Shaping an antibody against a PKD domain protein

An exposed glutamate, sitting on a strand near two isoleucines, marked the site on this target, a PKD domain-containing protein from Methanococcoides vulcani. All structures and binding effects described here were predicted by computer, and none was measured at the bench.

The target sequence was: YTVNLTVSNGNGTDTQIKTNYITVIESVMPVADFTANVTEGIAPLTVAFTDNSTDAISWAWDIDDNGTVDYTTQNPVHTYTIPGLYTVNLTVSNGNGTDTKTITDYITVIEPVMPVADFTANVTEGIAPLTVA

The starting antibody Fv was: VH: EVQLQESGPSLVKPSQTLSLTCSVTGDSVSSGKWSWIRKFPGNKLEYMGYIDHDGDTYYHPSLKSRISITRDTSKNQHYLQLSSVTTEDTATYYCANTKRGYWGEGTLVTVSA VL: DIVLTQSPATLSVTPGDSVSLSCRASQSVDVKLHWYQQKSHESPRLLIKYVNQLQSGIPSRFSGSGSGTDFTLSINSVETEDFGMYFCQQTKSLPYTFGGGTKLEIK

Here is the predicted structure of the unmutated complex.
């Protein structure tokens, strides 16, 4: 940028023209980014999330996209106990603003498979139903 | 209701580039993984590759030098390009989001002189 | 690549019969094995995810079992609408792979 600068003090005024005199220092907006150590497994599934954000000083994790912040730590660990597909949001902030990254269907939690009884009596008593209508 | 529809030429000459479009309604192509799968004569299915939520791609190793999967989020479409085709690329091509069980209707592409 | 071998290649049955279709993996796929049905001139239809999770809208006469390398799709009392191709798919390792299919046809 070329800028005309006029400065004043109690003694006088000076005006100077400088090409490239002012380097515009942008306020740095945060950029949300994250990964997980695993994205798929049988319930209960423990997932360690890693923050990869730039210029962030605070973190808000919604690990099931229900609108509630679940963690405010930088690298949370969460255990999913209910099978399903989970969308994960990370909102980060600094003094200049916020940014949110959403990864839809990021974590897949699989229902455990029960062993098939191979005895002719085929006792299913106490076996959790694994078939979902 | 999510719907996927393939479009593109049904006949391509050898050495040319096959270009297909998948139009998605009811879901966003920036959401999840969107795949291309083809079915050869004789009922053999091949998973060709995908584009994910970040726009990162995976390609089957046998196709890696010839395949490109891209997207346009403003049109809610993703695309397959397969270069240097031969008659062995004759197949029905499907776009899909297999995690959700969404499949397009499929389009038969014949490669012949 | 993980090879999925389906057997038999063709299964001829009368409506009302109960059948089992086999899918064998060349190495463990844990529970990441899925089943598709494909009728003539249709796209594949997901029946079962993760071995035994029956998908919405799929009749309860379909069921799945197995783990590791050996998997079975069972159809209790086959109906005329069930004839067509059946494929297994693994999603344990890229490239994801499909079996060669079993054709279920009327006797």
């Amino acid at each position: 940028y070329t800028v005309n600068l006029t400065v004043s003090n109690g003694n006088g005024t000076d005006t100077q023209i400088k090409t490239n005199y002012i380097t515009v220092i942008e306020s740095v907006m945060p950029v949300a980014d994250f990964t997980a150590n695993v994205t798929e497994g049988i319930a209960p599934l423990t997932v360690a999330f890693t923050d990869n954000s730039t210029d962030a000083i605070s973190w808000a994790w919604d690990i099931d996209d229900n609108g509630t912040v679940d963690y405010t730590t930088q690298n949370p660990v969460h255990t999913y106990t209910i099978p399903g597909l989970y969308t994960v949001n990370l909102t980060v902030s600094n003094g200049n603003g916020t940014d949110t990254k959403t990864i839809t269907d990021y974590i897949t939690v699989i229902e455990p498979v029960m062993p098939v009884a191979d005895f002719t009596a085929n006792v299913t008593e106490g076996i959790a139903p694994l078939t979902v209508a | 209701e999510v719907q996927l529809q393939e479009s593109g030429p049904s006949l391509v000459k050898p050495s040319q580039t096959l270009s297909l479009t998948c139009s998605v309604t009811g879901d966003s192509v920036s959401s999840g993984k969107w795949s291309w799968i083809r079915k050869f004569p004789g009922n053999k299915l091949e998973y060709m590759g995908y584009i994910d939520h970040d726009g990162d791609t995976y390609y089957h190793p046998s196709l890696k030098s010839r395949i490109s999967i891209t997207r346009d989020t403003s049109k809610n479409q993703h695309y397959l390009q397969l270069s240097s085709v031969t008659t062995e690329d004759t197949a029905t091509y499907y776009c899909a989001n297999t995690k959700r069980g969404y499949w397009g209707e499929g389009t038969l592409v014949t490669v012949s002189a | 690549d993980i090879v999925l071998t389906q057997s038999p290649a063709t299964l001829s049955v009368t409506p009302g019969d109960s059948v089992s279709l086999s899918c064998r993996a060349s190495q463990s796929v844990d529970v990441k094995l899925h089943w598709y049905q494909q009728k003539s001139h249709e796209s594949p239809r997901l029946l079962i995810k993760y071995v035994n999770q029956l998908q919405s809208g799929i009749p309860s006469r379909f069921s799945g079992s197995g783990s590791g390398t050996d998997f079975t799709l069972s159809i209790n009392s086959v109906e005329t609408e069930d004839f067509g191709m059946y494929f297994c798919q693994q999603t344990k390792s890229l490239p994801y792979t499909f079996g060669g299919g079993t054709k279920l046809e009327i006797k």

Numbering runs sequentially along each chain and follows no antibody scheme. Antibody residues are labelled heavy or light, and all others belong to the target. The glutamate, Glu40, and nearby Ile110 faced the light chain, while the heavy chain met Leu85 and the stretch from Lys101 to Thr108.

The first variant was heavy S31T + heavy G32F + light V51I. In CDR-H1, heavy Ser31 had hydrogen-bonded to Thr104 and heavy Gly32 had grazed it, while light Val51 had rested on Val113. The variant was a better predicted binder and became the best design so far. Heavy Phe32 made a backbone-to-backbone hydrogen bond with Thr104 and lay against Tyr106. Heavy Thr31 touched Thr104 without a hydrogen bond, and light Ile51 hardly reached Val113. A closer CDR-H1 fit may have helped, though no change was tested alone.

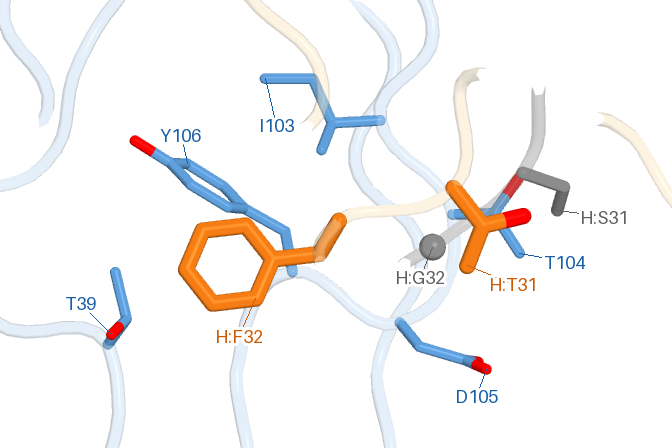
Heavy S31T + heavy G32F near Thr104 and Tyr106, with old side chains in gray, new ones in orange and target residues in blue. Only one of the repeated predictions is pictured each time, with dashes for its possible hydrogen bonds; the text follows the consensus of the predictions, so the two can differ.

Next came light V31T + light Y50M. The valine had nestled among Ile42, Ile110 and Val113, and the tyrosine had leaned on Ile110. The pair was predicted to weaken binding greatly and was dropped. No reliable complex emerged, so the new contacts were unknown. A polar hydroxyl in that hydrophobic patch, or the loss of the flat ring, could have been responsible.

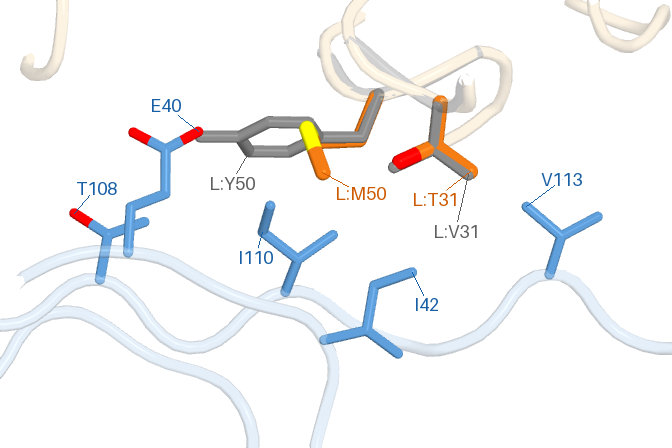
Light V31T + light Y50M, overlaid on the earlier pose near Glu40, Ile42, Ile110 and Val113.

Heavy T31M + heavy F32Y + light Y50K replaced both CDR-H1 residues touching Thr104, along with the tyrosine on Ile110. This was a far poorer predicted binder and was set aside. Its placement on the target was uncertain. Removing light Tyr50 was again a plausible cause, but so was crowding from the larger heavy-chain residues.

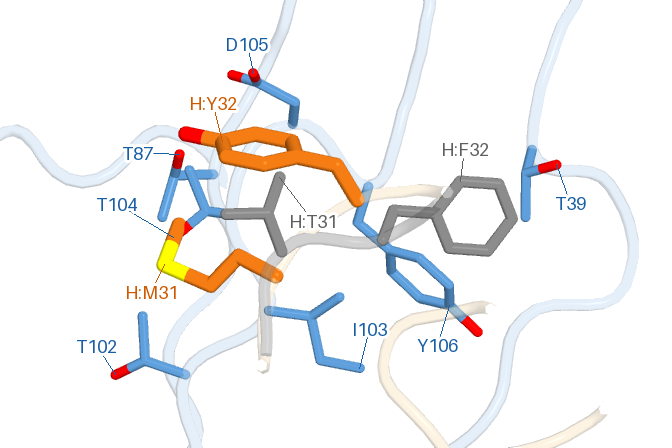
Heavy T31M + heavy F32Y, overlaid on the earlier pose near Thr104 and Tyr106.

In heavy K99R + light V31I + light K32E, both original lysines had formed salt bridges with Glu40. Heavy Lys99 had also hydrogen-bonded to Thr108, and the valine had occupied the hydrophobic patch. Predicted binding weakened sharply, and the changes were discarded. Without a dependable structure the reason was a guess, but a glutamate facing Glu40 would turn attraction into repulsion.

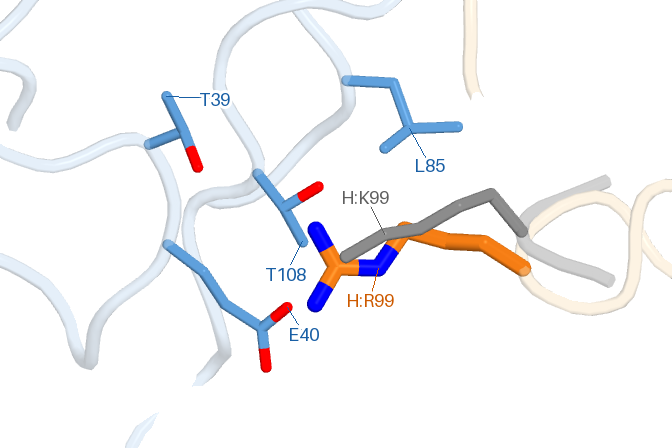
Heavy K99R, overlaid on the earlier pose near Glu40, Leu85 and Thr108.

The single change heavy F32A removed the ring lying against Tyr106, at a residue whose backbone had bonded to Thr104. It was predicted to strengthen binding and was kept. Heavy Ala32 sat against Thr104, while heavy Thr31 shifted its packing to Thr102 and hydrogen-bonded to Thr104, including backbone to backbone. Heavy Lys99 lost its bonds to Glu40 and Thr108. The small side chain probably let the loop settle in a way that outweighed those losses, an example of a change acting through its neighbour.

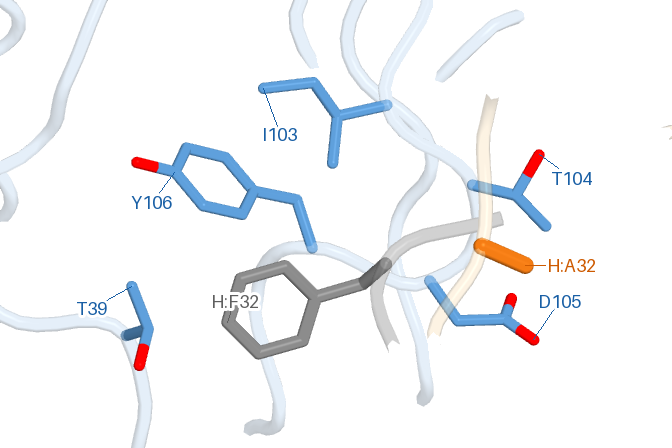
Heavy F32A beside Thr104 and Tyr106.

Heavy D27T + light K32Q altered an aspartate that had brushed Thr104 and a lysine salt-bridged to Glu40. Predicted binding was about the same, so neither was retained. Heavy Thr27 made no lasting contact, and light Gln32 hydrogen-bonded to Glu40. A neutral donor could apparently stand in for the positive charge.

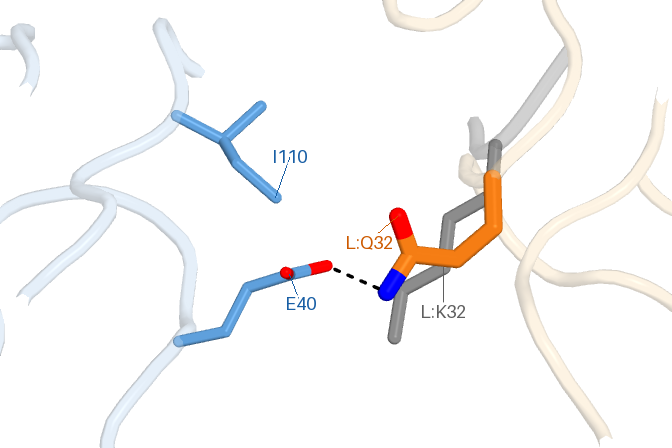
Light K32Q near Glu40 and Ile110.

Another variant was heavy D54Y + heavy R100I + light V31W. Heavy Asp54 had formed a salt bridge with Lys101, though close to the like-charged Asp33. Heavy Arg100 had lain on Leu85 and paired with Asp105, and light Val31 had touched Ile110. The result was a much poorer predicted binder and went no further. It could not be placed reliably, perhaps because the salt bridges were gone or the tryptophan was too bulky.

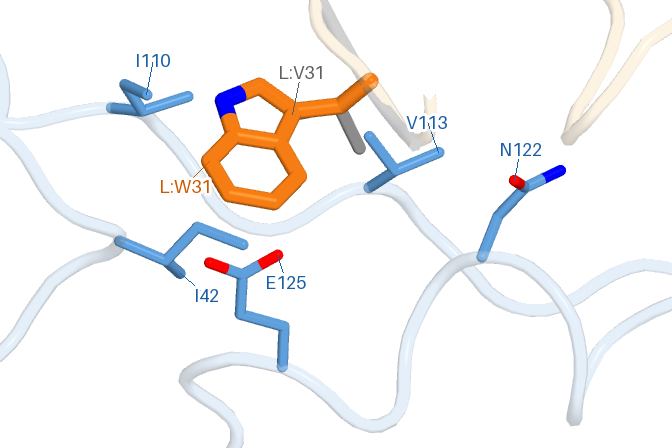
Light V31W, overlaid on the earlier pose near Ile42, Ile110 and Val113.

Heavy S28P + light N52Q changed a serine with no stable target contact and an asparagine that had just reached Val113. Together they were predicted to strengthen binding, and both joined the best design so far. The proline made no stable contact either, and the glutamine only skimmed Glu111, Pro112 and Val113. These contacts explained little, although proline might have stiffened CDR-H1.

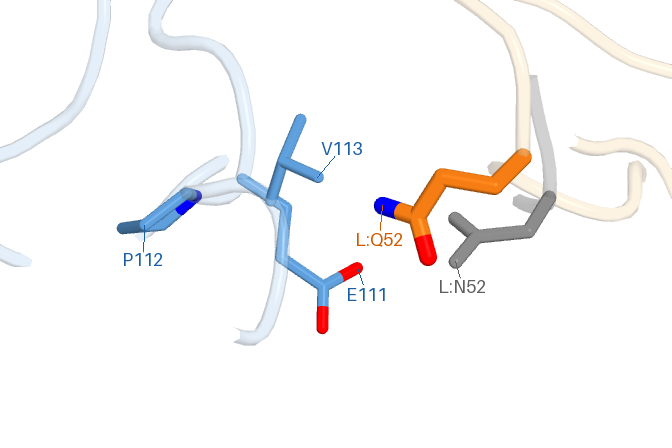
Light N52Q beside Glu111, Pro112 and Val113.

Of the residues replaced in heavy T98L + light Q53T + light Q55D, only light Gln53 had consistently touched the target, at Glu111. The prediction was essentially unchanged, and the variant was not adopted. Light Thr53 hydrogen-bonded to Glu111, heavy Lys99 came to rest on Leu85, and the other new residues stayed unengaged. A hydrogen bond near the edge may gain little because it competes with water.

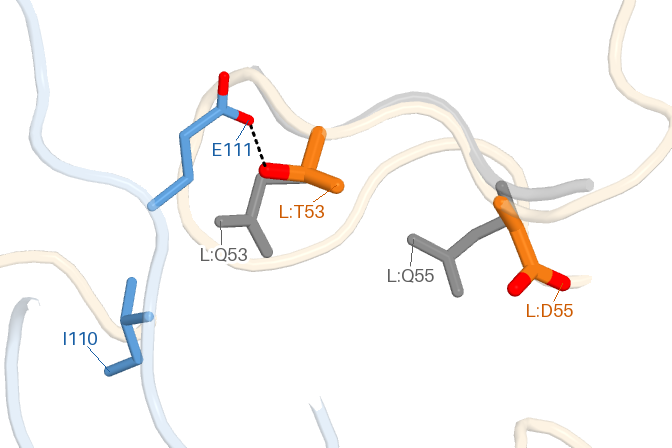
Light Q53T + light Q55D, with Ile110 and Glu111.

Light D30L + light Q53T paired the same change at the Glu111 contact with replacement of an aspartate that had no steady partner. This variant was neither a better nor a poorer predicted binder, so the best design so far stood. The hydrogen bond to Glu111 reappeared, again seemingly an even trade for the glutamine's packing, and the leucine found nothing to hold.

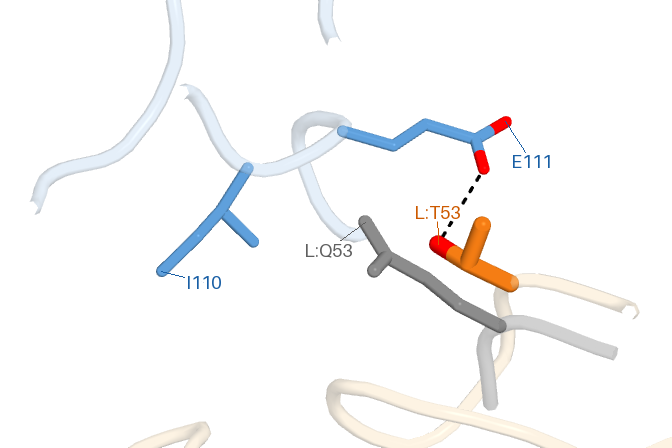
Light Q53T near Ile110 and Glu111.

Heavy K33T + light Q55D involved two residues without persistent target contacts. Predicted binding held level, and neither was carried forward. Light Gln53 gained a hydrogen bond to the Glu111 backbone, but the changed residues remained outside the interface, which probably explained the lack of effect.

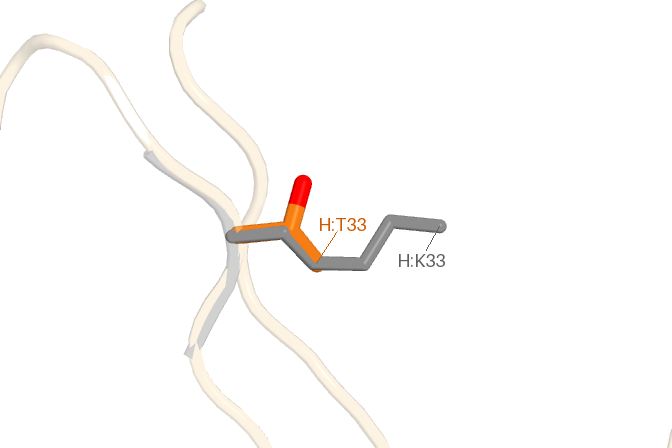
Heavy K33T, with no target residue near enough to be drawn.

In heavy H53N + light Q53H, the original histidine had lain against Ile103 and Tyr106, and the glutamine against Glu111. The combination was predicted to weaken binding and was rejected. Heavy Asn53 kept Ile103 but lost Tyr106, while light His53 hydrogen-bonded to Glu111. Since threonine had made a similar bond without apparent cost, the lost heavy-chain ring was the likelier cause, though it was not tested separately.

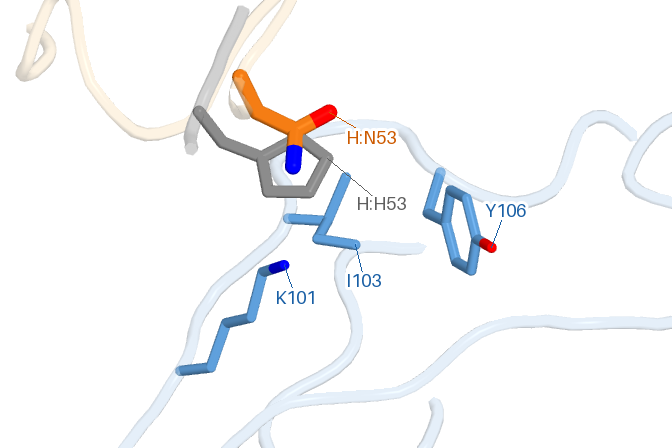
Heavy H53N near Lys101, Ile103 and Tyr106.

Heavy A32S + heavy K99T replaced the alanine on Thr104 and a lysine that by then hydrogen-bonded to the Asp105 backbone. The variant was a comparable predicted binder and was not kept. Heavy Ser32 only grazed Thr104, heavy Thr99 rested on Leu85, and light Lys32 added packing against Glu40. The new packing may have offset the losses.

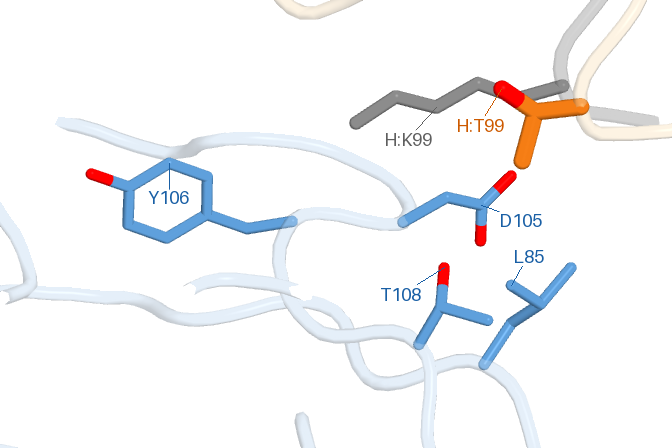
Heavy K99T near Leu85, Asp105 and Thr108.

Heavy K99M + light Q52K exchanged that same lysine and the glutamine skimming Glu111, Pro112 and Val113. This gave a poorer predicted binder, which was dropped. Heavy Met99 lay against Asp105 without the hydrogen bond, while light Lys52 bonded to the Pro112 backbone and touched Val113. A nonpolar side chain against aspartate may have been unfavourable, but the contacts did not settle the cause.

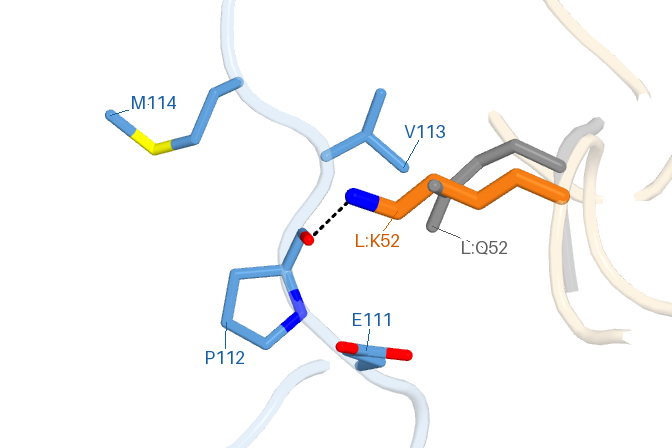
Light Q52K beside Glu111, Pro112 and Val113.

The best design overall carried heavy S28P + heavy S31T + heavy G32A + light V51I + light N52Q. It was a far better predicted binder than the start, with a confidently modelled interface.

Its sequence was: VH: EVQLQESGPSLVKPSQTLSLTCSVTGDPVSTAKWSWIRKFPGNKLEYMGYIDHDGDTYYHPSLKSRISITRDTSKNQHYLQLSSVTTEDTATYYCANTKRGYWGEGTLVTVSA VL: DIVLTQSPATLSVTPGDSVSLSCRASQSVDVKLHWYQQKSHESPRLLIKYIQQLQSGIPSRFSGSGSGTDFTLSINSVETEDFGMYFCQQTKSLPYTFGGGTKLEIK

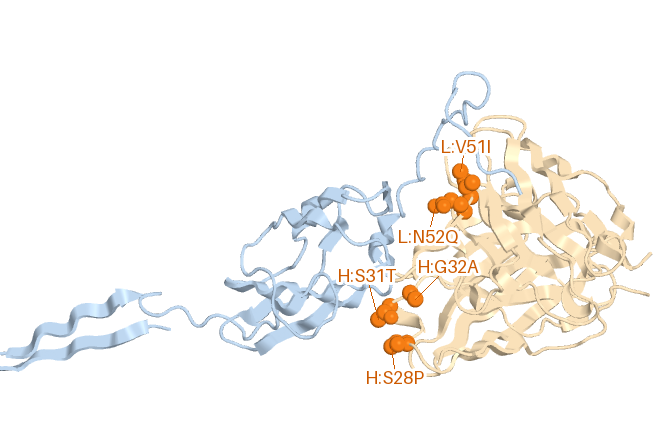
The final complex, with the target in pale blue, the antibody in pale orange and side chains that differ from the start as orange spheres.

For this target, the predictions favoured a compact CDR-H1, with threonine at heavy 31 hydrogen-bonding to Thr104 and a small residue at heavy 32. They also favoured a ring at heavy 53 against Ile103 and Tyr106, and complementary charges, with heavy Asp54 facing Lys101 and heavy Arg100 facing Asp105. Across the site, they favoured light Val31 and light Tyr50 on Ile110, and a hydrogen-bond donor, lysine or glutamine, at light 32 for Glu40. Extra hydrogen bonds to Glu111 offered no evident gain. The changes to avoid, all seen only in combinations, were placing an acid opposite Glu40, replacing light Val31 or light Tyr50, and stripping heavy 53, 54 and 100 of their ring or charge.